User: How does this antibody Fv sit on its target, UniProt Q0ATU2?

Target: MLDKKARIRTSREYRNVFEKGKRLSGRFLIIYYVENALDNNRFGFITNKKIGMAVIRNRIKRQLRAIVREYQGQVKNKHDIVLVARAGIGKSSFEGMEKDYIAIMKKAGLFARNANKID

Starting design: VH: QVQLVQSGAEVKKPGASVKVSCKASGYTFTSYDINWVRQATGQGLEWMGWMNPYSGNTGYAQKFQGRVTMTRNTSISTAYMELSSLRSEDTAVYYCARDLSYYETSYFDYWGQGTTVTVSS VL: QSVLTQPPSVSAAPGQKVTISCSGSSSNIGDNYVSWYQQLPGTAPKLLIYDNDKRPSGIPDRFSGSKSGTSATLGITGLQTGDEADYYCGTWDYSLSAEYVFGGGTKLTVL

Predicted structure:
């Protein structure tokens, strides 16, 4: 479900989101988001090196991608969204990350109004 | 521009605690972690830990776990490092330094001027 | 005993070049970008090289960095007496938990 078109791929694309986007923080995640000029959403994932080695950071990225896939049908289109894993995320569960993502995305108003998922 | 200005020199007795401050200016305080690094006279740099000013989360070097506490006051853009149960080997210059909180970086781009802490009986 | 190993000292004449090595392992240099810091006598460290080979604004191009495998190298050409300083490599280390580590430092003397 997260194909190449739904990914933020270049450092310039990431920097645009960080510089021009809005920021909201949760317990384990920070999101940055900005409207794009596309017909679709794009997602990016950043892990902090303080979390651990690359294998641990890559596992967390895979878990966050799975969470994003689960809920991407509820996300308003035309946004670039970067999920930044906070240093404490290594101590969280998958369910903890998922709850944090849902809460942040609701607070940001990024879920479509008529497509809410029951928690 | 970006500045980290630290509190003045301290003289302490063994067993006491010291709290060093680091006031940030010229950037968004909550977007960068504050790291603490010390250097004994004639010695190398020794990393002590990081503190995220947005959340207050910390990560301490194992050597200092249990003796160090890193905190902040975001309303005045100031970070603090407190080291307890001081010994003579804690005599050093203590630096604060920043790194980017959320991007994959392995460097400290700005440093405070240093705070000399002397522990003597 | 530093996790990152640097020569304790290097020296060369003005105008010459030197290299400073930083030797680590797969749990630090092998997994991460390396930074270099310059510490002039009596001053705080200053970022000299980041992300293995990049210079911050204001650092002249006679300073260079590279990384190969588990080792990093700082190169300095056109040596000046003002380059006399201590030089440290730094990166994250994951051998126990995530801790930042510096090399032991290299004193550069310009003769």

Model: It has no reliable predicted placement. All structures and outcomes here are computed, with no experimental check. HC and LC mark the binder's heavy and light chains, each numbered sequentially.

User: Suppose HC Tyr103Trp and LC Tyr94Ser are introduced. What happens to predicted binding?

Model: Probably little changes: this candidate fares just as poorly. One mutation enlarges a ring in CDR-H3 and the other removes one from CDR-L3, but neither design settles into a pose with contacts to compare. The starting design remains the parent sequence.

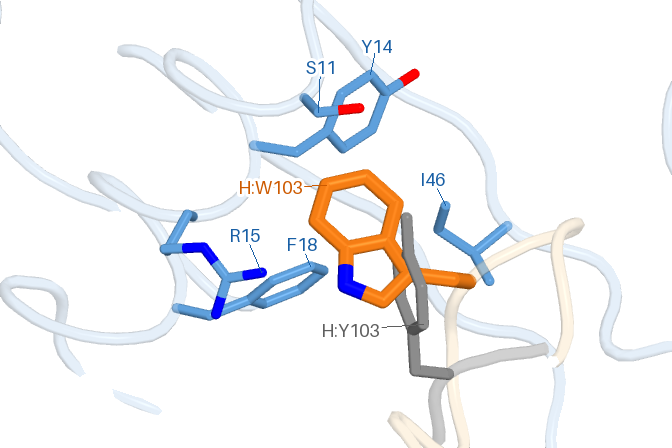
HC Tyr103Trp, with the old side chain gray, the new one orange, and target Tyr14, Arg15 and Phe18 among the residues in blue. Dashes in these pictures mark polar contacts in a single prediction; the text counts only contacts that most of the models share.

User: Does HC Asn57Tyr show enhanced predicted affinity over the parent sequence?

Model: Yes, it is predicted to be greatly enhanced. The binder now has a definite pose, with this CDR-H2 tyrosine resting against target Gly88 and Lys91. A broad ring plausibly covers the exposed glycine backbone and the lysine's hydrocarbon stem better than a short amide can. This becomes the parent sequence.

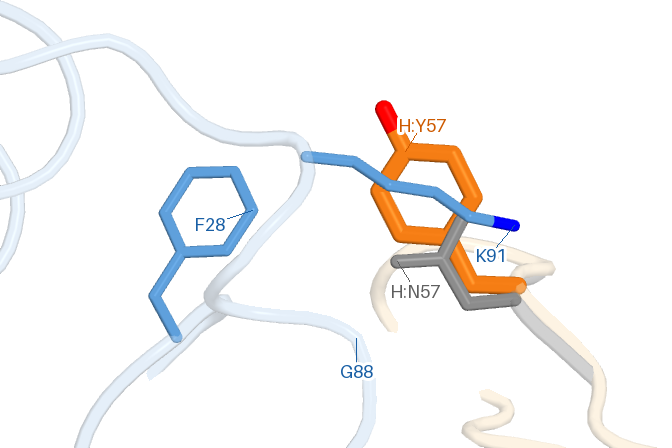
HC Asn57Tyr with target Phe28, Gly88 and Lys91, the old binder overlaid on the new pose.

User: If we swap in HC Tyr57Asp and LC Tyr94Ser, does the modelled binder hold on differently?

Model: It probably loses some hold in the prediction. HC Asp57 still meets target Gly88 but no longer Lys91. LC Ser94 gives up the tyrosine's hydrogen bond to target Asn48 and only grazes Lys49. HC Glu104 also loses its backbone hydrogen bond to target Asn48. Shorter reach may be the cost at either position. Neither mutation is kept.

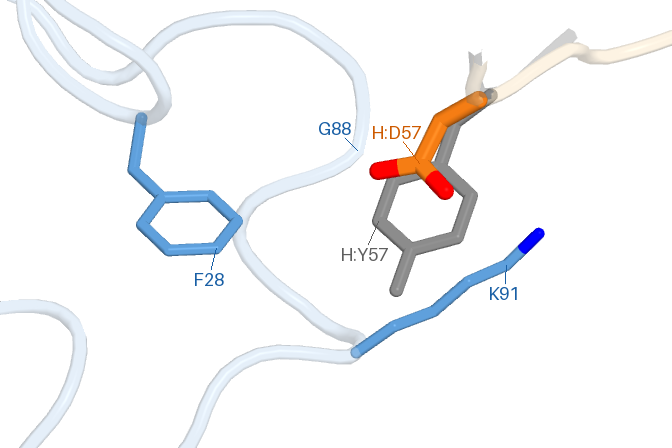
HC Tyr57Asp with target Phe28, Gly88 and Lys91.

User: Suppose we make HC Tyr57Asn, HC Asp99Glu and LC Tyr94Ser. What happens?

Model: Predicted binding probably weakens. In CDR-H3, HC Glu99 preserves the salt bridge to target Lys50 and adds packing against it. However, HC Asn57 only brushes target Gly88 and Lys91, and the same hydrogen bonds to target Asn48 disappear. Those losses may outweigh anything the longer acid offers. The parent sequence stays.

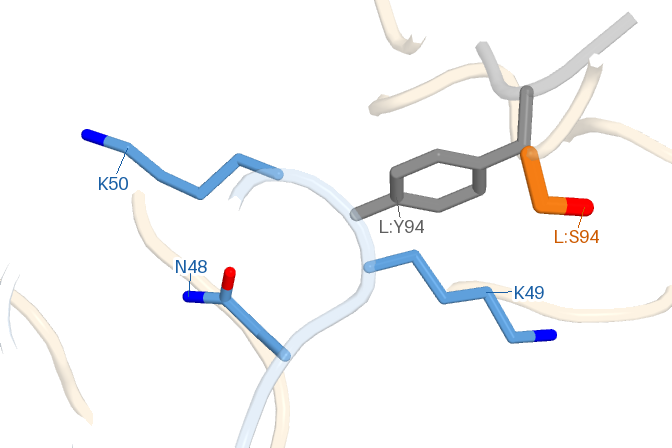
LC Tyr94Ser with target Asn48, Lys49 and Lys50.

User: Does combining HC Tyr57Asn, HC Leu100Thr and LC Tyr94Ser enhance computed affinity?

Model: No, computed affinity is sharply diminished, and no dependable pose remains. HC Leu100, in CDR-H3, only skims target Arg23 and Tyr32 in the parent sequence. Removing both binder tyrosines may leave the interface fragile, but the threonine's share cannot be separated. Nothing carries forward.

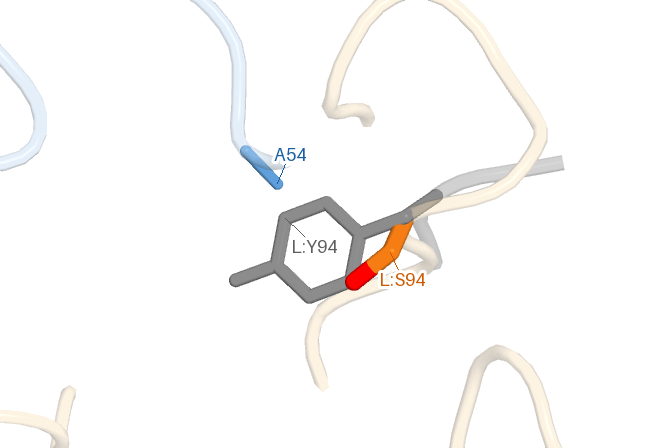
LC Tyr94Ser with target Ala54, the old binder overlaid on the new pose.

User: If we swap in HC Tyr57Asn, HC Ser101Glu and LC Tyr94Ser, does the hold change?

Model: Yes, the predicted hold is far weaker, and the placement becomes uncertain. In the parent sequence, HC Ser101 makes a backbone hydrogen bond to target Tyr32. Glutamate might be too long for that part of CDR-H3, though both binder tyrosines are again missing. The candidate is dropped.

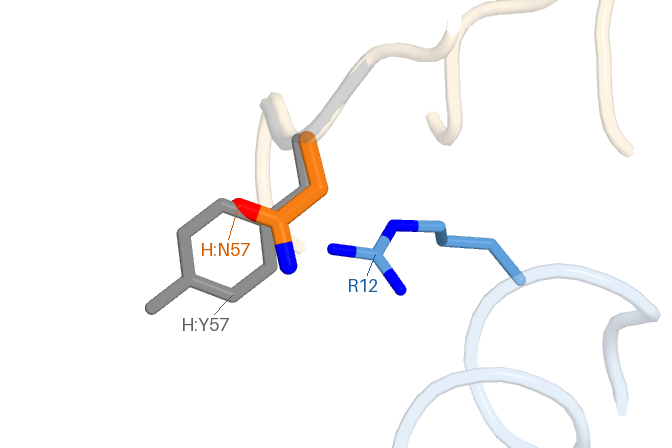
HC Tyr57Asn with target Arg12, the old binder overlaid on the new pose.

User: Suppose HC Ser31Gly, HC Leu100Tyr, HC Glu104Gln and LC Tyr94Ser go in together. How does binding respond?

Model: It is predicted to improve slightly. HC Gln104 trades a backbone hydrogen bond to target Asn48 for packing against Ile46. In CDR-H1, HC Gly31 keeps the backbone bond to target Arg23 but not Ser25. HC Tyr100 makes only glancing contact, like the leucine, while LC Ser94 stays against target Lys49 without bonding to Asn48.

Elsewhere, HC Asp33 gains a salt bridge to target Lys50, and CDR-H2 gains packing against target Arg27 and Phe28. This suggests a small resettling that cannot be assigned to one mutation. All four enter the parent sequence.

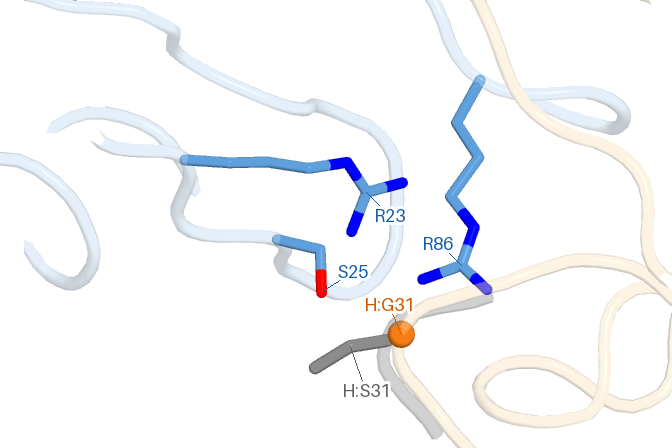
HC Ser31Gly with target Arg23, Ser25 and Arg86.

User: Does HC Tyr57Glu with HC Gln104Glu show enhanced predicted affinity?

Model: No, predicted affinity is probably diminished. HC Glu57 forms a salt bridge with target Lys91 and still meets Gly88, but loses Phe28. HC Glu104 scarcely reaches target Ile46, and HC Tyr102 stops packing against target Arg15. The new charge pair apparently fails to repay the lost packing, so the parent sequence stands.

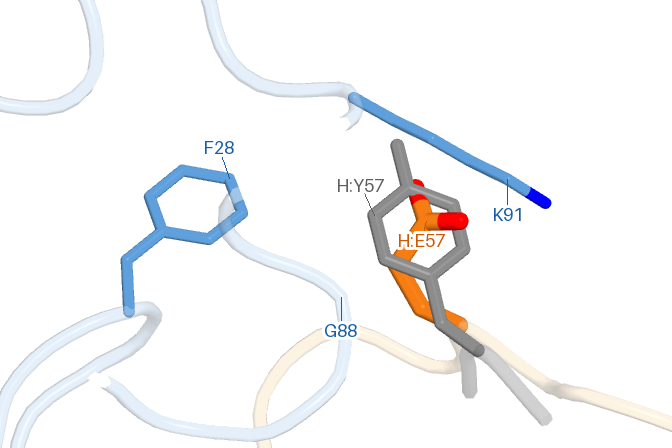
HC Tyr57Glu with target Phe28, Gly88 and Lys91.

User: If we swap in LC Asp53Asn, does the binder hold on differently?

Model: Not really; the modelled hold is about the same. Neither side chain at this CDR-L2 position makes lasting target contact. LC Lys54 gains a salt bridge to target Glu19 while HC Asp33 loses its bridge to target Lys50, perhaps an even trade. The mutation is not adopted here.

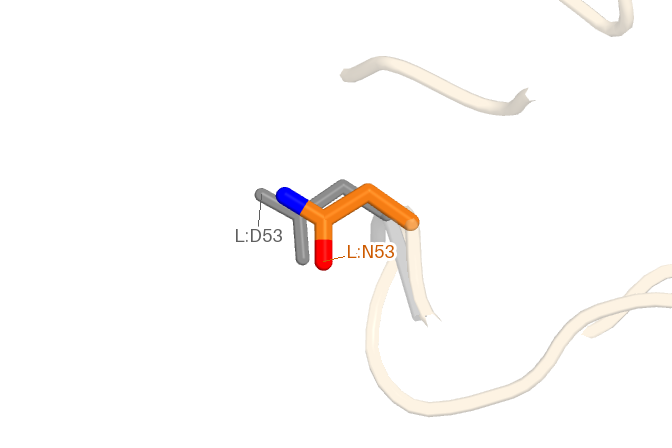
LC Asp53Asn, with no target residue near enough to draw.

User: Suppose we introduce HC Tyr57Glu, HC Ser101Asp and LC Asp53Asn. What happens to binding?

Model: It is expected to improve. HC Asp101 retains the backbone hydrogen bond to target Tyr32, nestles against Ile30 and Val84, hydrogen-bonds to Asn48 and forms a salt bridge with Lys50. A short acid seems suited to this spot, where strand residues meet a basic side chain.

HC Glu57 lies against target Gly88 and Lys91 but leaves Phe28, which HC Ser55 picks up. LC Asn53 still has no steady contact. HC Asp101 gains the richest contacts, but no candidate tests it alone, so the improvement belongs to the combination. This becomes the parent sequence.

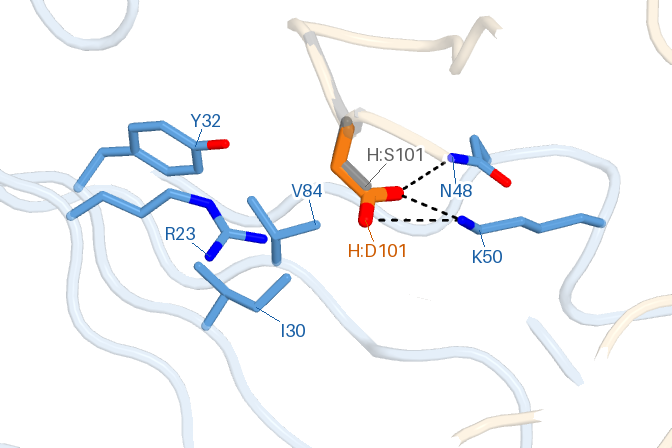
HC Ser101Asp with target Ile30, Tyr32, Asn48, Lys50 and Val84.

User: Does LC Asn32Thr enhance computed affinity over that parent sequence?

Model: No, computed affinity is comparable. This CDR-L1 threonine presses against target Lys49, which the asparagine only grazes. However, LC Asp31 loses its backbone hydrogen bond to that lysine, and LC Lys54 its bridge to target Glu19. The changes may cancel, and the asparagine stays.

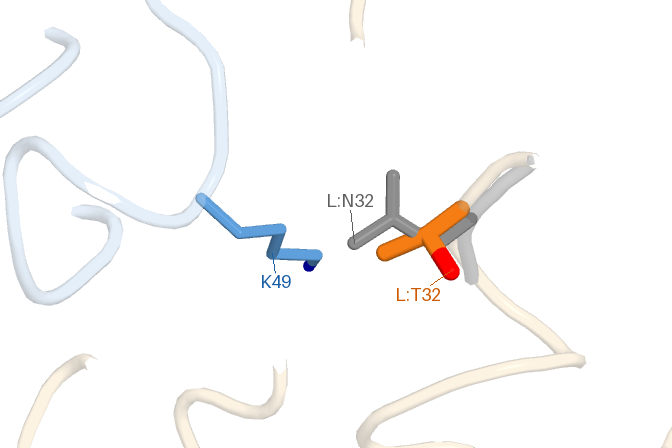
LC Asn32Thr with target Lys49.

User: If we swap in HC Ser55Ala, is the hold any different?

Model: Not really; it is predicted to be much as before. This CDR-H2 alanine keeps contact with target Arg27 but not Phe28. HC Glu57 leaves target Gly88 and Lys91 for a salt bridge with Arg27, while HC Thr58 gains a backbone hydrogen bond to target Lys91. The loop seems able to exchange partners at little cost. The parent sequence is unchanged.

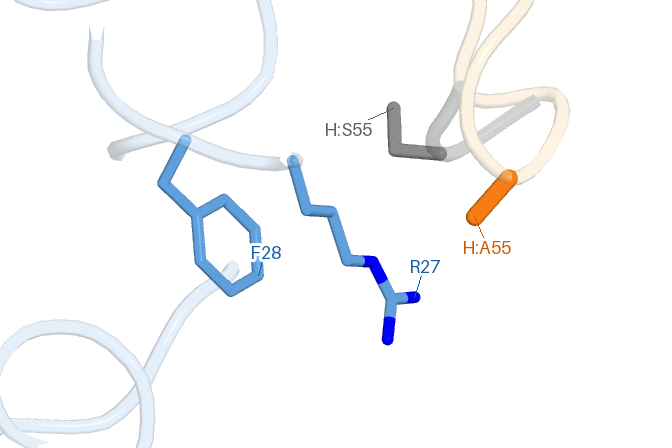
HC Ser55Ala with target Arg27 and Phe28.

User: Suppose HC Trp50Tyr, HC Asn52Gln and HC Tyr54Arg are introduced. What follows?

Model: Predicted binding weakens greatly, leaving no trustworthy pose. In the parent sequence, HC Trp50 covers target Ala87 and Gly88, HC Asn52 hydrogen-bonds to the backbone of target Arg27 and Ala87, and HC Tyr54 lies against target Gly26 and Arg27. A smaller ring and longer amide could spoil this CDR-H2 fit, and arginine adds positive charge near a basic surface. Any of them may be responsible, and none is kept.

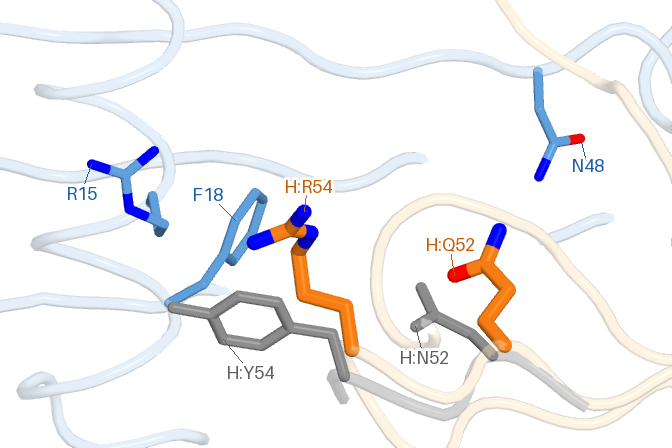
HC Tyr54Arg and HC Asn52Gln with target Arg15, Phe18 and Asn48, the old binder overlaid on the new pose.

User: Does LC Asn32Thr with LC Leu96Pro show enhanced predicted affinity?

Model: No, the prediction is comparable. LC Thr32 again sits closer against target Lys49, while LC Pro96 in CDR-L3 loses the leucine's faint contact with target Met53. HC Asp101 also loses its hydrogen bond to target Asn48, with no evident net penalty. Neither mutation carries forward.

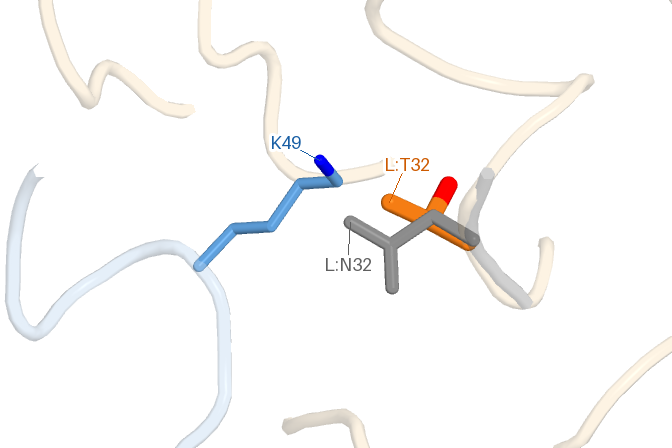
LC Asn32Thr with target Lys49.

User: Which design comes out best overall?

Model: It is the candidate carrying HC Ser31Gly, Asn57Glu, Leu100Tyr, Ser101Asp and Glu104Gln, with LC Asp53Asn and Tyr94Ser. It is predicted to bind far better than the start, through a confidently modelled interface.

Final design: VH: QVQLVQSGAEVKKPGASVKVSCKASGYTFTGYDINWVRQATGQGLEWMGWMNPYSGETGYAQKFQGRVTMTRNTSISTAYMELSSLRSEDTAVYYCARDYDYYQTSYFDYWGQGTTVTVSS VL: QSVLTQPPSVSAAPGQKVTISCSGSSSNIGDNYVSWYQQLPGTAPKLLIYDNNKRPSGIPDRFSGSKSGTSATLGITGLQTGDEADYYCGTWDSSLSAEYVFGGGTKLTVL

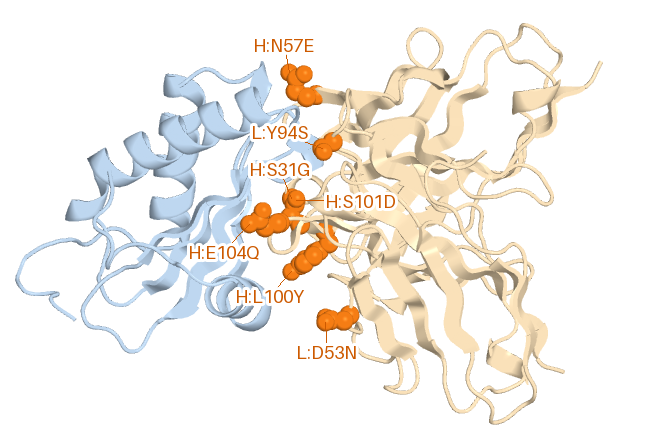
The whole final complex, with the target pale blue, the binder pale orange and side chains that differ from the start as orange spheres.

User: What does this target want from a binder?

Model: The predictions favor short acids facing its basic residues: HC Asp33, Asp99 and Asp101 around target Lys50, and LC Asp51 beside target Arg15. They also favor aromatic rings, with HC Tyr102 and Tyr103 covering the target helix around Arg15 and Phe18. HC Trp50 and Tyr54 lie on the target's glycine-containing loops, whose backbone HC Asn52 bonds with its short amide.

At HC position 57, the predictions favor enough reach to meet target Gly88 and Lys91. Tyrosine helps on its own, whereas glutamate's outcome depends on the accompanying mutations. The changes tried at HC 55 and LC 32, 53 and 96 appear to matter little.

The predictions argue against combining a short HC 57 side chain with LC Ser94, against replacing HC Trp50, Asn52 and Tyr54 together, and against assuming that an extra salt bridge makes up for lost packing.